# Shaping a minibinder against UPF0250 protein CL693_17275

A phenylalanine stands at the start of a strand, just past a polar, arginine-bearing loop. It is the landmark of this site on the target, UPF0250 protein CL693_17275 from Pseudomonadota. All structures here are computed, so every effect on binding is a prediction rather than a measurement.

Target sequence: MSDLINGSGQKVVGSSEQEPPKIEFPCKDYPVKVMGDSGNDFHAFALEVMERHAPGLDQARITVKGSRNGRFQSITFLITATGPEQLQALHQELSASPMTKMVL

Starting minibinder, 65 residues: HRSRDEQLLIQLEEFMAGPFKSERARRRRVREFIRYARTLPGLSPELRAYFGSEEGLLDFLDVIQ

Modelled complex:
Amino acid sequence: MSDLINGSGQKVVGSSEQEPPKIEFPCKDYPVKVMGDSGNDFHAFALEVMERHAPGLDQARITVKGSRNGRFQSITFLITATGPEQLQALHQELSASPMTKMVL
Amino acid sequence: HRSRDEQLLIQLEEFMAGPFKSERARRRRVREFIRYARTLPGLSPELRAYFGSEEGLLDFLDVIQ
């Protein structure tokens, strides 16, 4: 199997998820990017999940980016991250929906 | 924790990180990823359809980069 090498010369195949940086909790303005189906159903689902796990998130700071063909959207939330269990739980709940393709 | 689909999408993001010398080089890199993805078992039918064409991959890249 050939290795995949990106434009910076870094090998990307076989990289497992490496740890996020060393974040002190609570961490204000922590970005969570959720990518999935275009449309209001996915947006409302992601917002509902994020609000339950991070009450008080600022909806005015949510940003959305759509794919060129309009099939996917990427939604970025800014939350106060309170700990790794919170982040794991929101990640798992978001990923449980077939509408969700990726959570960063 | 991450599904195979999601892990592959993260790898795609990393693999397509720039800079590229030209549009031709970038498209060649896309085709390399398509060949790699075809060798992977366990992908959902949706992702297999996306990674079957340059246009699908480029569409997805618009939202992750």

The phenylalanine is target F72, and the loop runs from S67 to R71. Binder helix 4 lies along this region, while helix 1 meets the target strand from K101 to L104. Each mutant is compared with the reference, meaning the best design so far, which is initially the starting sequence. Substitutions are always in the binder.

## 1. L9->I and Q11->Y

When L9->I and Q11->Y are modeled in helix 1, the complex is destabilized. In the reference, binder L9 rests against target K101, and binder Q11 grazes target V12, G14 and S15. The mutant cannot be placed reliably on the target, so its contacts offer no explanation. Neither substitution is kept.

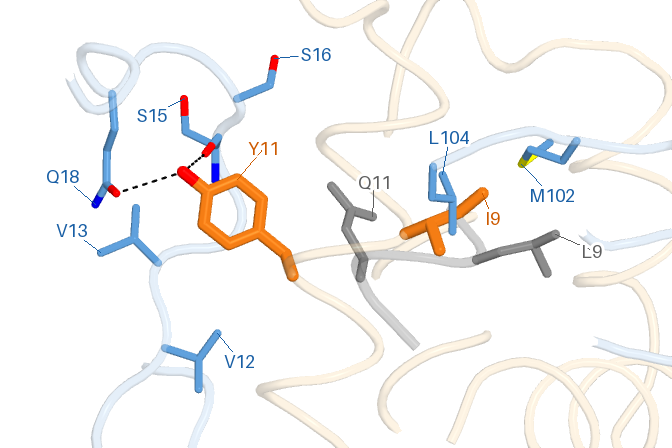
L9->I and Q11->Y, with old side chains gray, new ones orange, and target residues including V12, S15 and M102 blue. Only one of the repeated predictions is pictured each time, with dashes for its possible hydrogen bonds; some don't hold up in repeat predictions, and the text doesn't count them.

## 2. R29->M and Y50->I

When R29->M and Y50->I enter the reference, predicted binding declines. Binder R29, in helix 2, hydrogen-bonds to the backbone of target I5, while binder Y50, in helix 3, lies against target R71 and F72. Losing either the hydrogen-bond donor or the ring could matter, but the mutant's position is too uncertain to tell. The reference stands.

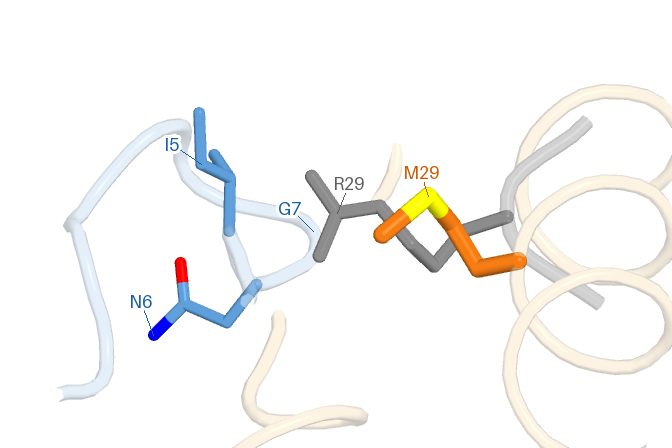
R29->M near target I5, N6 and G7.

## 3. R29->Y and Y50->D

R29->Y with Y50->D is predicted to leave complex formation about unchanged. Binder Y29 loses the bond to target I5, but binder D50 still touches target F72 and forms a salt bridge with R71. Elsewhere, binder I64 gains a backbone hydrogen bond to target K33, and binder I10 leaves target M102. Gains and losses may cancel, and the pair is not carried forward.

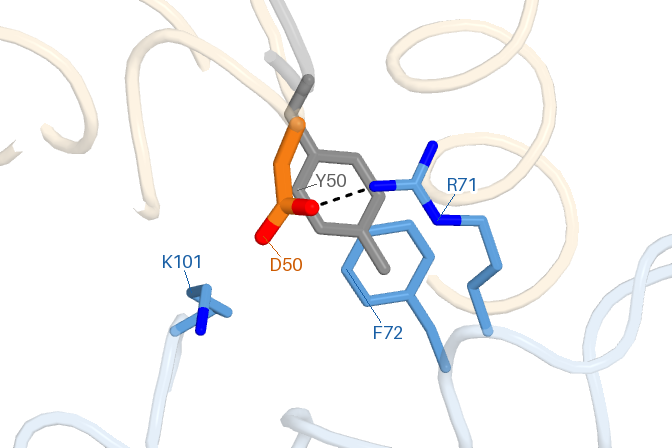
Y50->D with target R71, F72 and K101, the old binder overlaid on the new pose.

## 4. R2->L and E6->W

In a word, the prediction for R2->L with E6->W is worse. Binder R2, in the opening loop, and E6, in helix 1, both hydrogen-bond to the backbone of target V103, and E6 also contacts target M102. Hydrophobic replacements may suit that exposed backbone poorly, though no dependable model of the complex confirms this. Both are dropped.

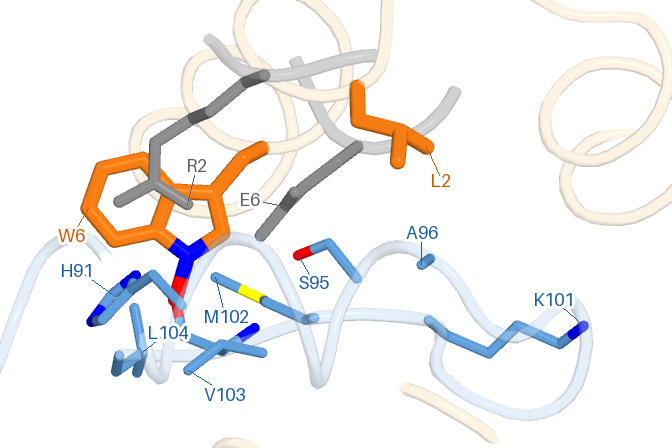
R2->L and E6->W near target H91, M102 and V103.

## 5. Y50->F and G56->I

Against the reference, Y50->F with G56->I raises predicted affinity. Binder F50 lacks the hydroxyl and gives up target R71, but keeps its ring against F72. In helix 4, binder G56 makes no lasting contact, whereas I56 reaches target R71 and F72. Binder D59 also gains a salt bridge to target R71.

A fuller hydrophobic cover for the target's ring plausibly explains the gain, though the credit cannot be divided. Both substitutions enter the reference.

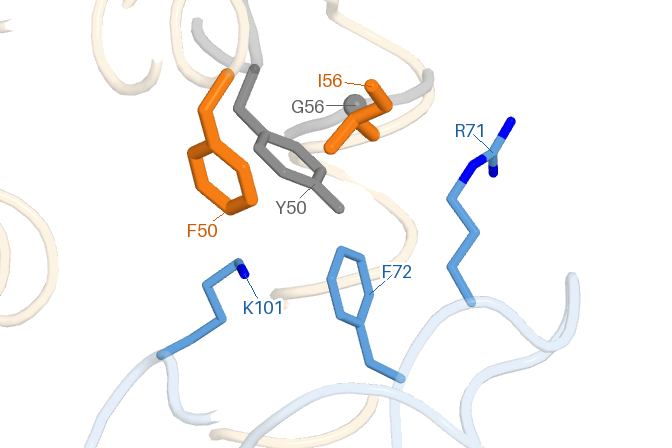
Y50->F and G56->I with target R71, F72 and K101, the old binder overlaid on the new pose.

## 6. R2->P and I64->V

When R2->P and I64->V are modeled, the complex is about as stable as before. Binder P2 loses the hydrogen bond to target V103. In helix 4, binder V64 preserves isoleucine's contact with target M35 and adds a backbone hydrogen bond to K33, while binder E14 settles against target V12. This looks like an even trade, and the reference stays.

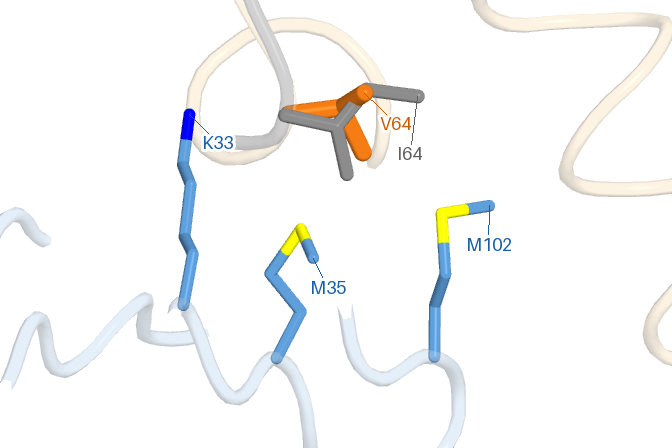
I64->V beside target K33, M35 and M102.

## 7. E14->L and F60->M

With E14->L and F60->M introduced, predicted binding declines sharply. Binder E14, in helix 1, only brushes target V12, but binder F60, in helix 4, sits among target F72, K101 and M102. The ring links both sides of the site, making its loss the likelier cause. However, the substitutions are not separated, and the mutant has no trustworthy placement. Neither is kept.

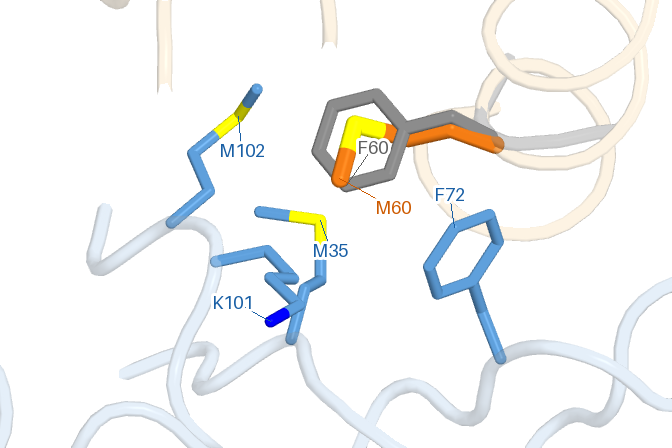
F60->M among target M35, F72, K101 and M102.

## 8. R29->F and V63->I

R29->F with V63->I is expected to disfavor complex formation. Binder position 29 only skims the target either way. Binder V63, in helix 4, fits against target G66, S67, F72 and Q73, with a backbone hydrogen bond to K33. The larger I63 also reaches target M35, K65 and S74, but that bond passes to binder I64.

The binder shifts, and its R2 and E6 lose their bonds to target V103. Extra bulk in one place may therefore cost contacts in another. The pair is discarded.

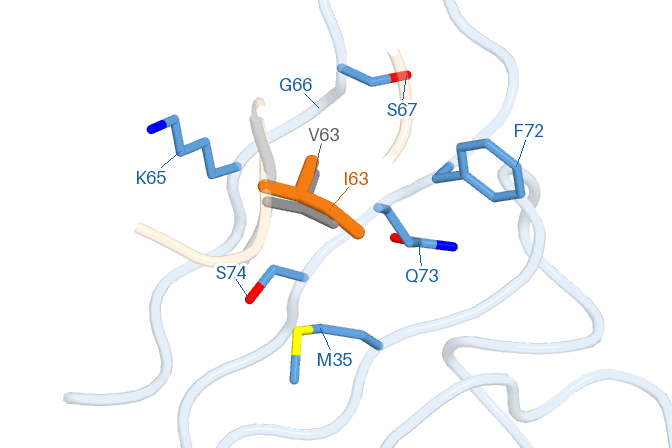
V63->I against target M35, K65 to S67, and F72 to S74.

## 9. Q11->N and I56->W

For Q11->N with I56->W, the one-word prediction is worse. Binder N11 trades contact with target G14 for a light touch on V12 and V13. Binder W56 still meets target R71 but no longer F72, suggesting that the broad indole fits less well than isoleucine, although either substitution could contribute. The reference is unchanged.

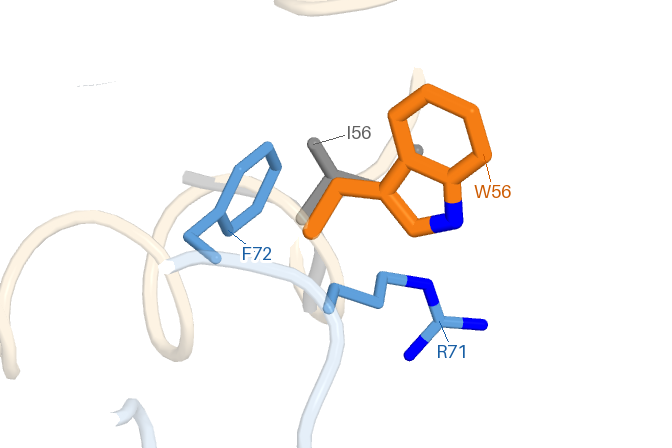
I56->W beside target R71 and F72.

## 10. E46->A and F60->I

Relative to the reference, E46->A with F60->I greatly lowers predicted affinity. Binder E46, in helix 3, has no persistent partner in this reference, whereas binder F60 spans target F72, K101 and M102. No reliable arrangement emerges for the mutant, which is dropped. Together with mutant 7, this suggests that hydrophobicity alone cannot replace the flat ring, though neither mutant isolates it.

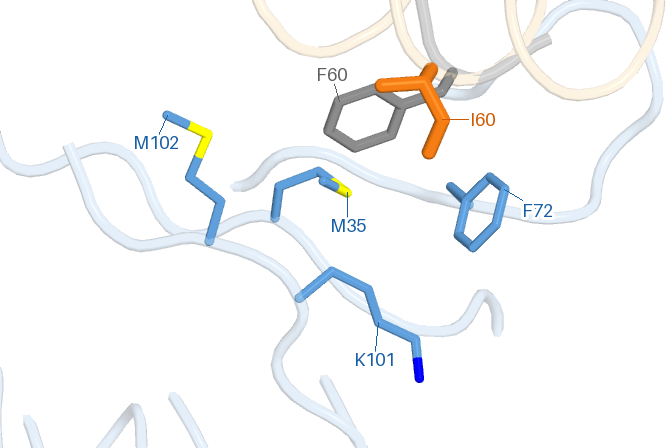
F60->I among target M35, F72, K101 and M102.

## 11. A17->S

Modeling A17->S leaves the stability of the complex essentially unaffected. In this binder loop, neither alanine nor serine holds on to the target, so the added hydroxyl appears to find no partner there. Binder Q65 loses its backbone hydrogen bond to target K65 at no evident cost. A17 stays.

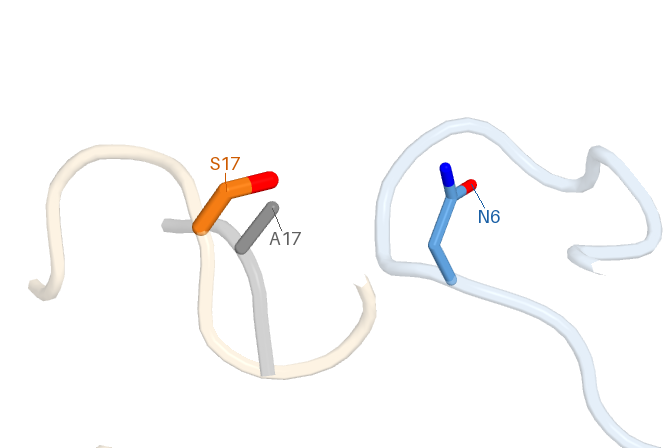
A17->S near target N6.

## 12. R29->K and I64->V

When R29->K and I64->V are introduced, predicted binding improves. Where binder R29 grazes target N6 and G7, K29 lies against N6 and hydrogen-bonds to the backbone of target I5. Binder V64 retains target M35 and adds contact with M102 and a backbone hydrogen bond to K33. These gains seem to outweigh the lost bond between binder Q65 and target K65. The pair shares the credit and joins the reference.

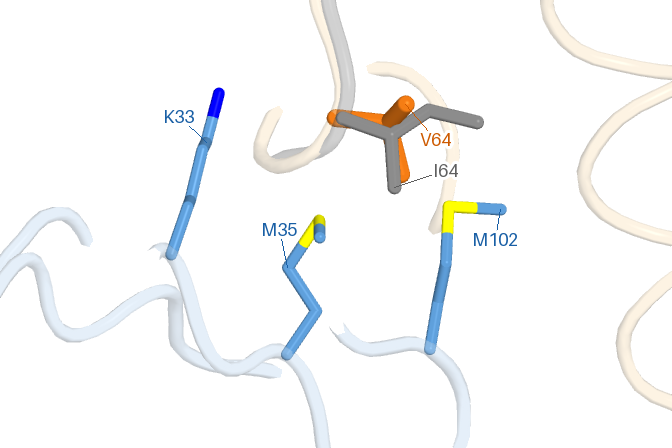
I64->V with target K33, M35 and M102.

## 13. D59->N

D59->N is predicted to strongly disfavor complex formation. Binder D59, in helix 4, hydrogen-bonds to target S67 and the backbone of R68, N69 and R71, and forms a salt bridge with R71. Asparagine is nearly the same size, but it is neutral and swaps an acceptor oxygen for a donor group. Although the mutant's placement is unresolved, this lone substitution suggests that the loop needs a carboxylate. D59 stays.

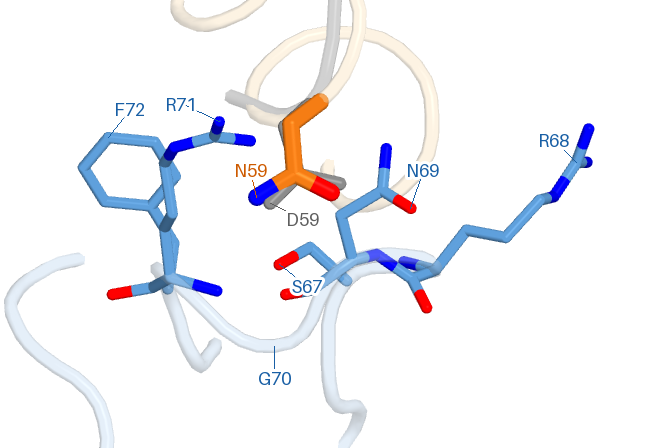
D59->N with target S67 through F72, the mutant overlaid on the earlier design's pose.

## 14. D5->M

Summed up briefly, the prediction for D5->M is far better. Binder D5, in helix 1, has no stable contact, while M5 lies along target K101. Lysine has a long hydrocarbon stem beneath its charge, and methionine plausibly covers it. Meanwhile, binder R2, F15 and A17 lose contacts with target V103, I5 and G7, respectively, so the contacts only partly explain so large a gain. M5 is carried forward.

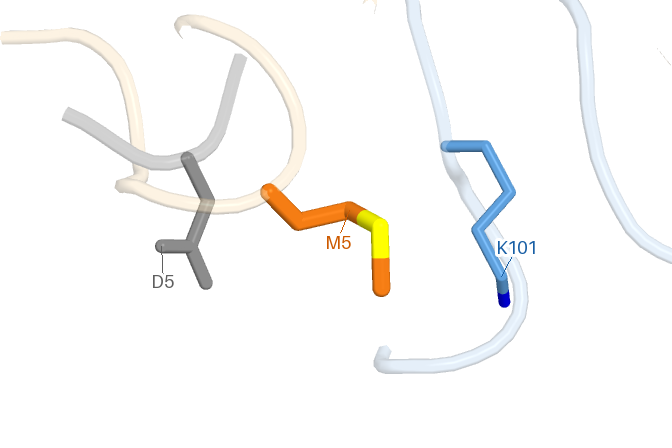
D5->M beside target K101.

## 15. K29->R

K29->R keeps predicted affinity near the level of the reference. Neither side chain now engages the target consistently. This hints that V64 matters more in mutant 12, although the background has changed and mutant 6, which also carries V64, shows no gain. Binder K29 remains.

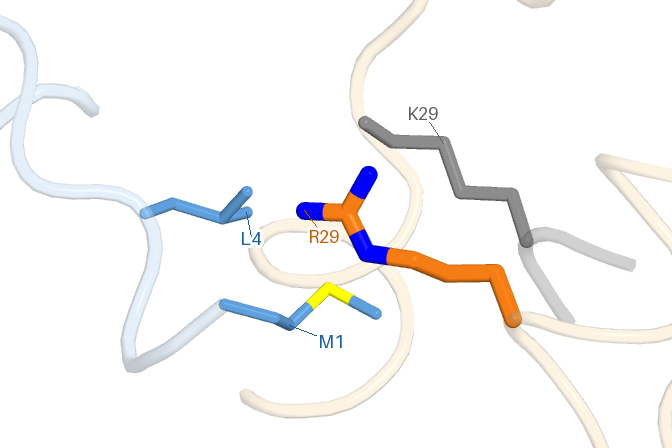
K29->R near target M1 and L4.

## 16. E32->R and Y36->F

When E32->R and Y36->F are modeled, the complex is about equally stable. These helix 2 positions make no sustained target contact before or after, which probably explains why reversing a charge and removing a hydroxyl matter so little. Neither is adopted.

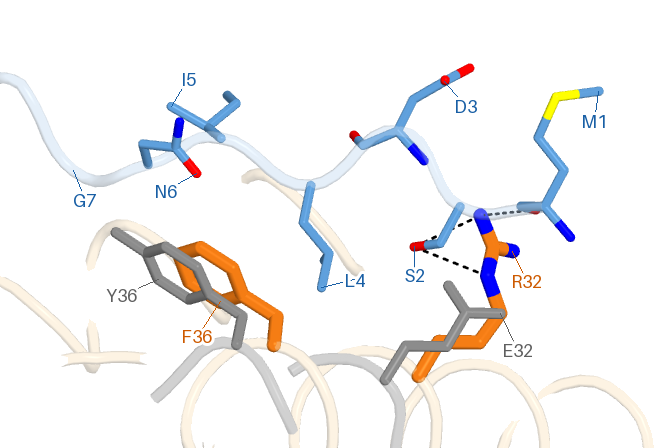
E32->R and Y36->F near target M1 through G7.

## 17. D59->E and V63->T

With D59->E and V63->T placed in the reference, predicted binding declines. Binder E59 keeps the salt bridge to target R71 and most loop hydrogen bonds, but loses the one to the R68 backbone. Binder T63 retains target F72, Q73 and S74 while losing G66, S67 and the backbone bond to K33. Either the longer acid or the hydroxyl replacing a methyl could loosen the fit. Both are set aside.

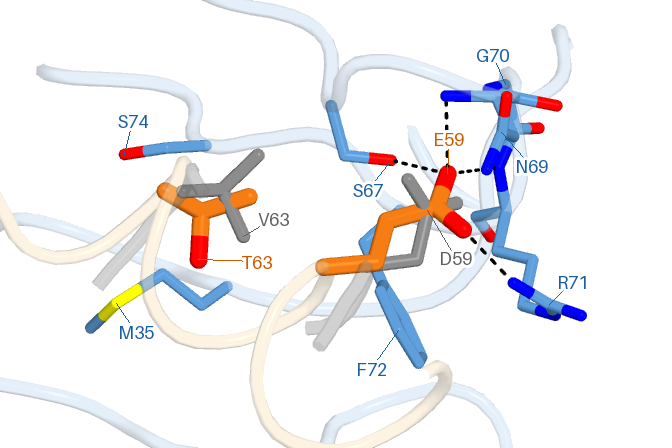
D59->E and V63->T with target S67, N69, R71, F72 and S74.

## 18. Q11->E and E32->A

Q11->E with E32->A is expected to leave complex formation much as it is. Neither binder position holds a regular target contact in the reference or the mutant, so moving a negative charge between them presumably changes little at the interface. The reference stands.

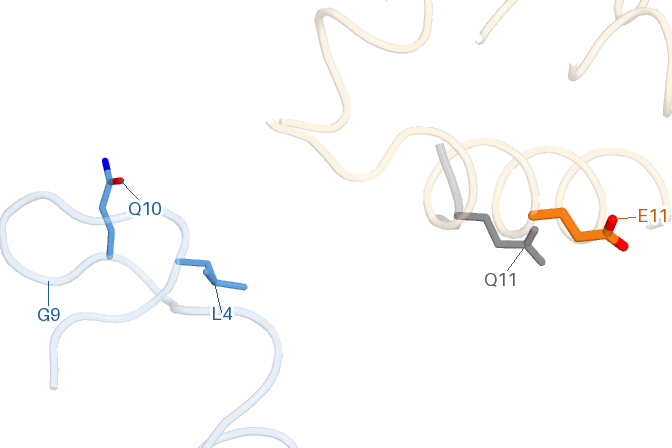
Q11->E near target L4, G9 and Q10.

## 19. V63->N

The short prediction for V63->N is far worse. Binder N63 gains a hydrogen bond to the backbone of target K65, but gives up valine's contacts with target G66, F72 and S74 and its backbone bond to K33. Neighboring binder D62 loses contact with target S67 and its bond to the R68 backbone. A new polar bond apparently cannot repay the loss of a snug nonpolar fit. V63 stays.

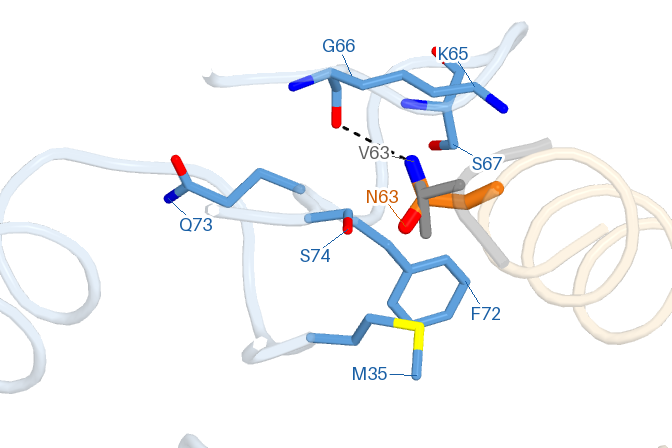
V63->N against target M35, K65 to S67, and F72 to S74.

## What this target wants from a binder

The best design is mutant 14, carrying D5->M, R29->K, Y50->F, G56->I and I64->V. It is predicted to bind far better than the start, with a confidently modeled interface.

Final sequence: HRSRMEQLLIQLEEFMAGPFKSERARRRKVREFIRYARTLPGLSPELRAFFGSEEILLDFLDVVQ

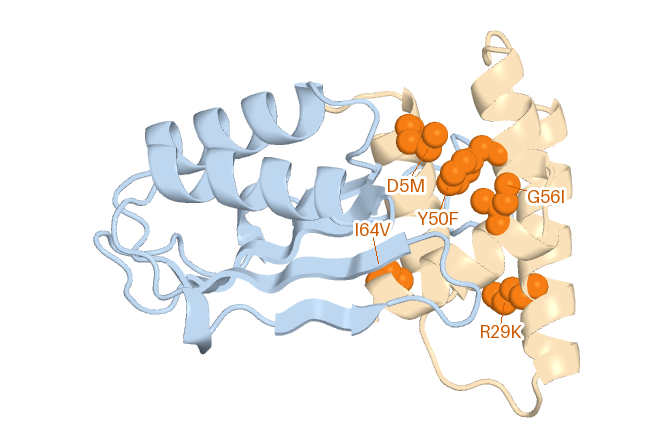
The whole final complex, with the target pale blue, the binder pale orange, and side chains that differ from the start as orange spheres.

The predictions favor an interface carried mainly by binder helix 4. Binder D59 supplies a short carboxylate to the target's S67 to R71 loop, supported by a salt bridge from binder D62 to target R68. Around target F72, they favor an aromatic ring at binder position 60, a compact nonpolar valine at 63, and the pairing of F50 with I56. Binder V64 extends this surface to target K33 and M35.

On helix 1, the predictions favor methionine at position 5, joining L9 against target K101, while binder E6 keeps a hydrogen bond to the target V103 backbone.

They argue against neutralizing binder D59 or making position 63 polar. With less certainty, because the evidence comes from paired substitutions, they also discourage removing the ring at 60, enlarging 56, 59 or 63, and making both 2 and 6 hydrophobic. Binder positions 17, 32 and 36 appear tolerant of the substitutions tried, as does 29 of either lysine or arginine in the final design.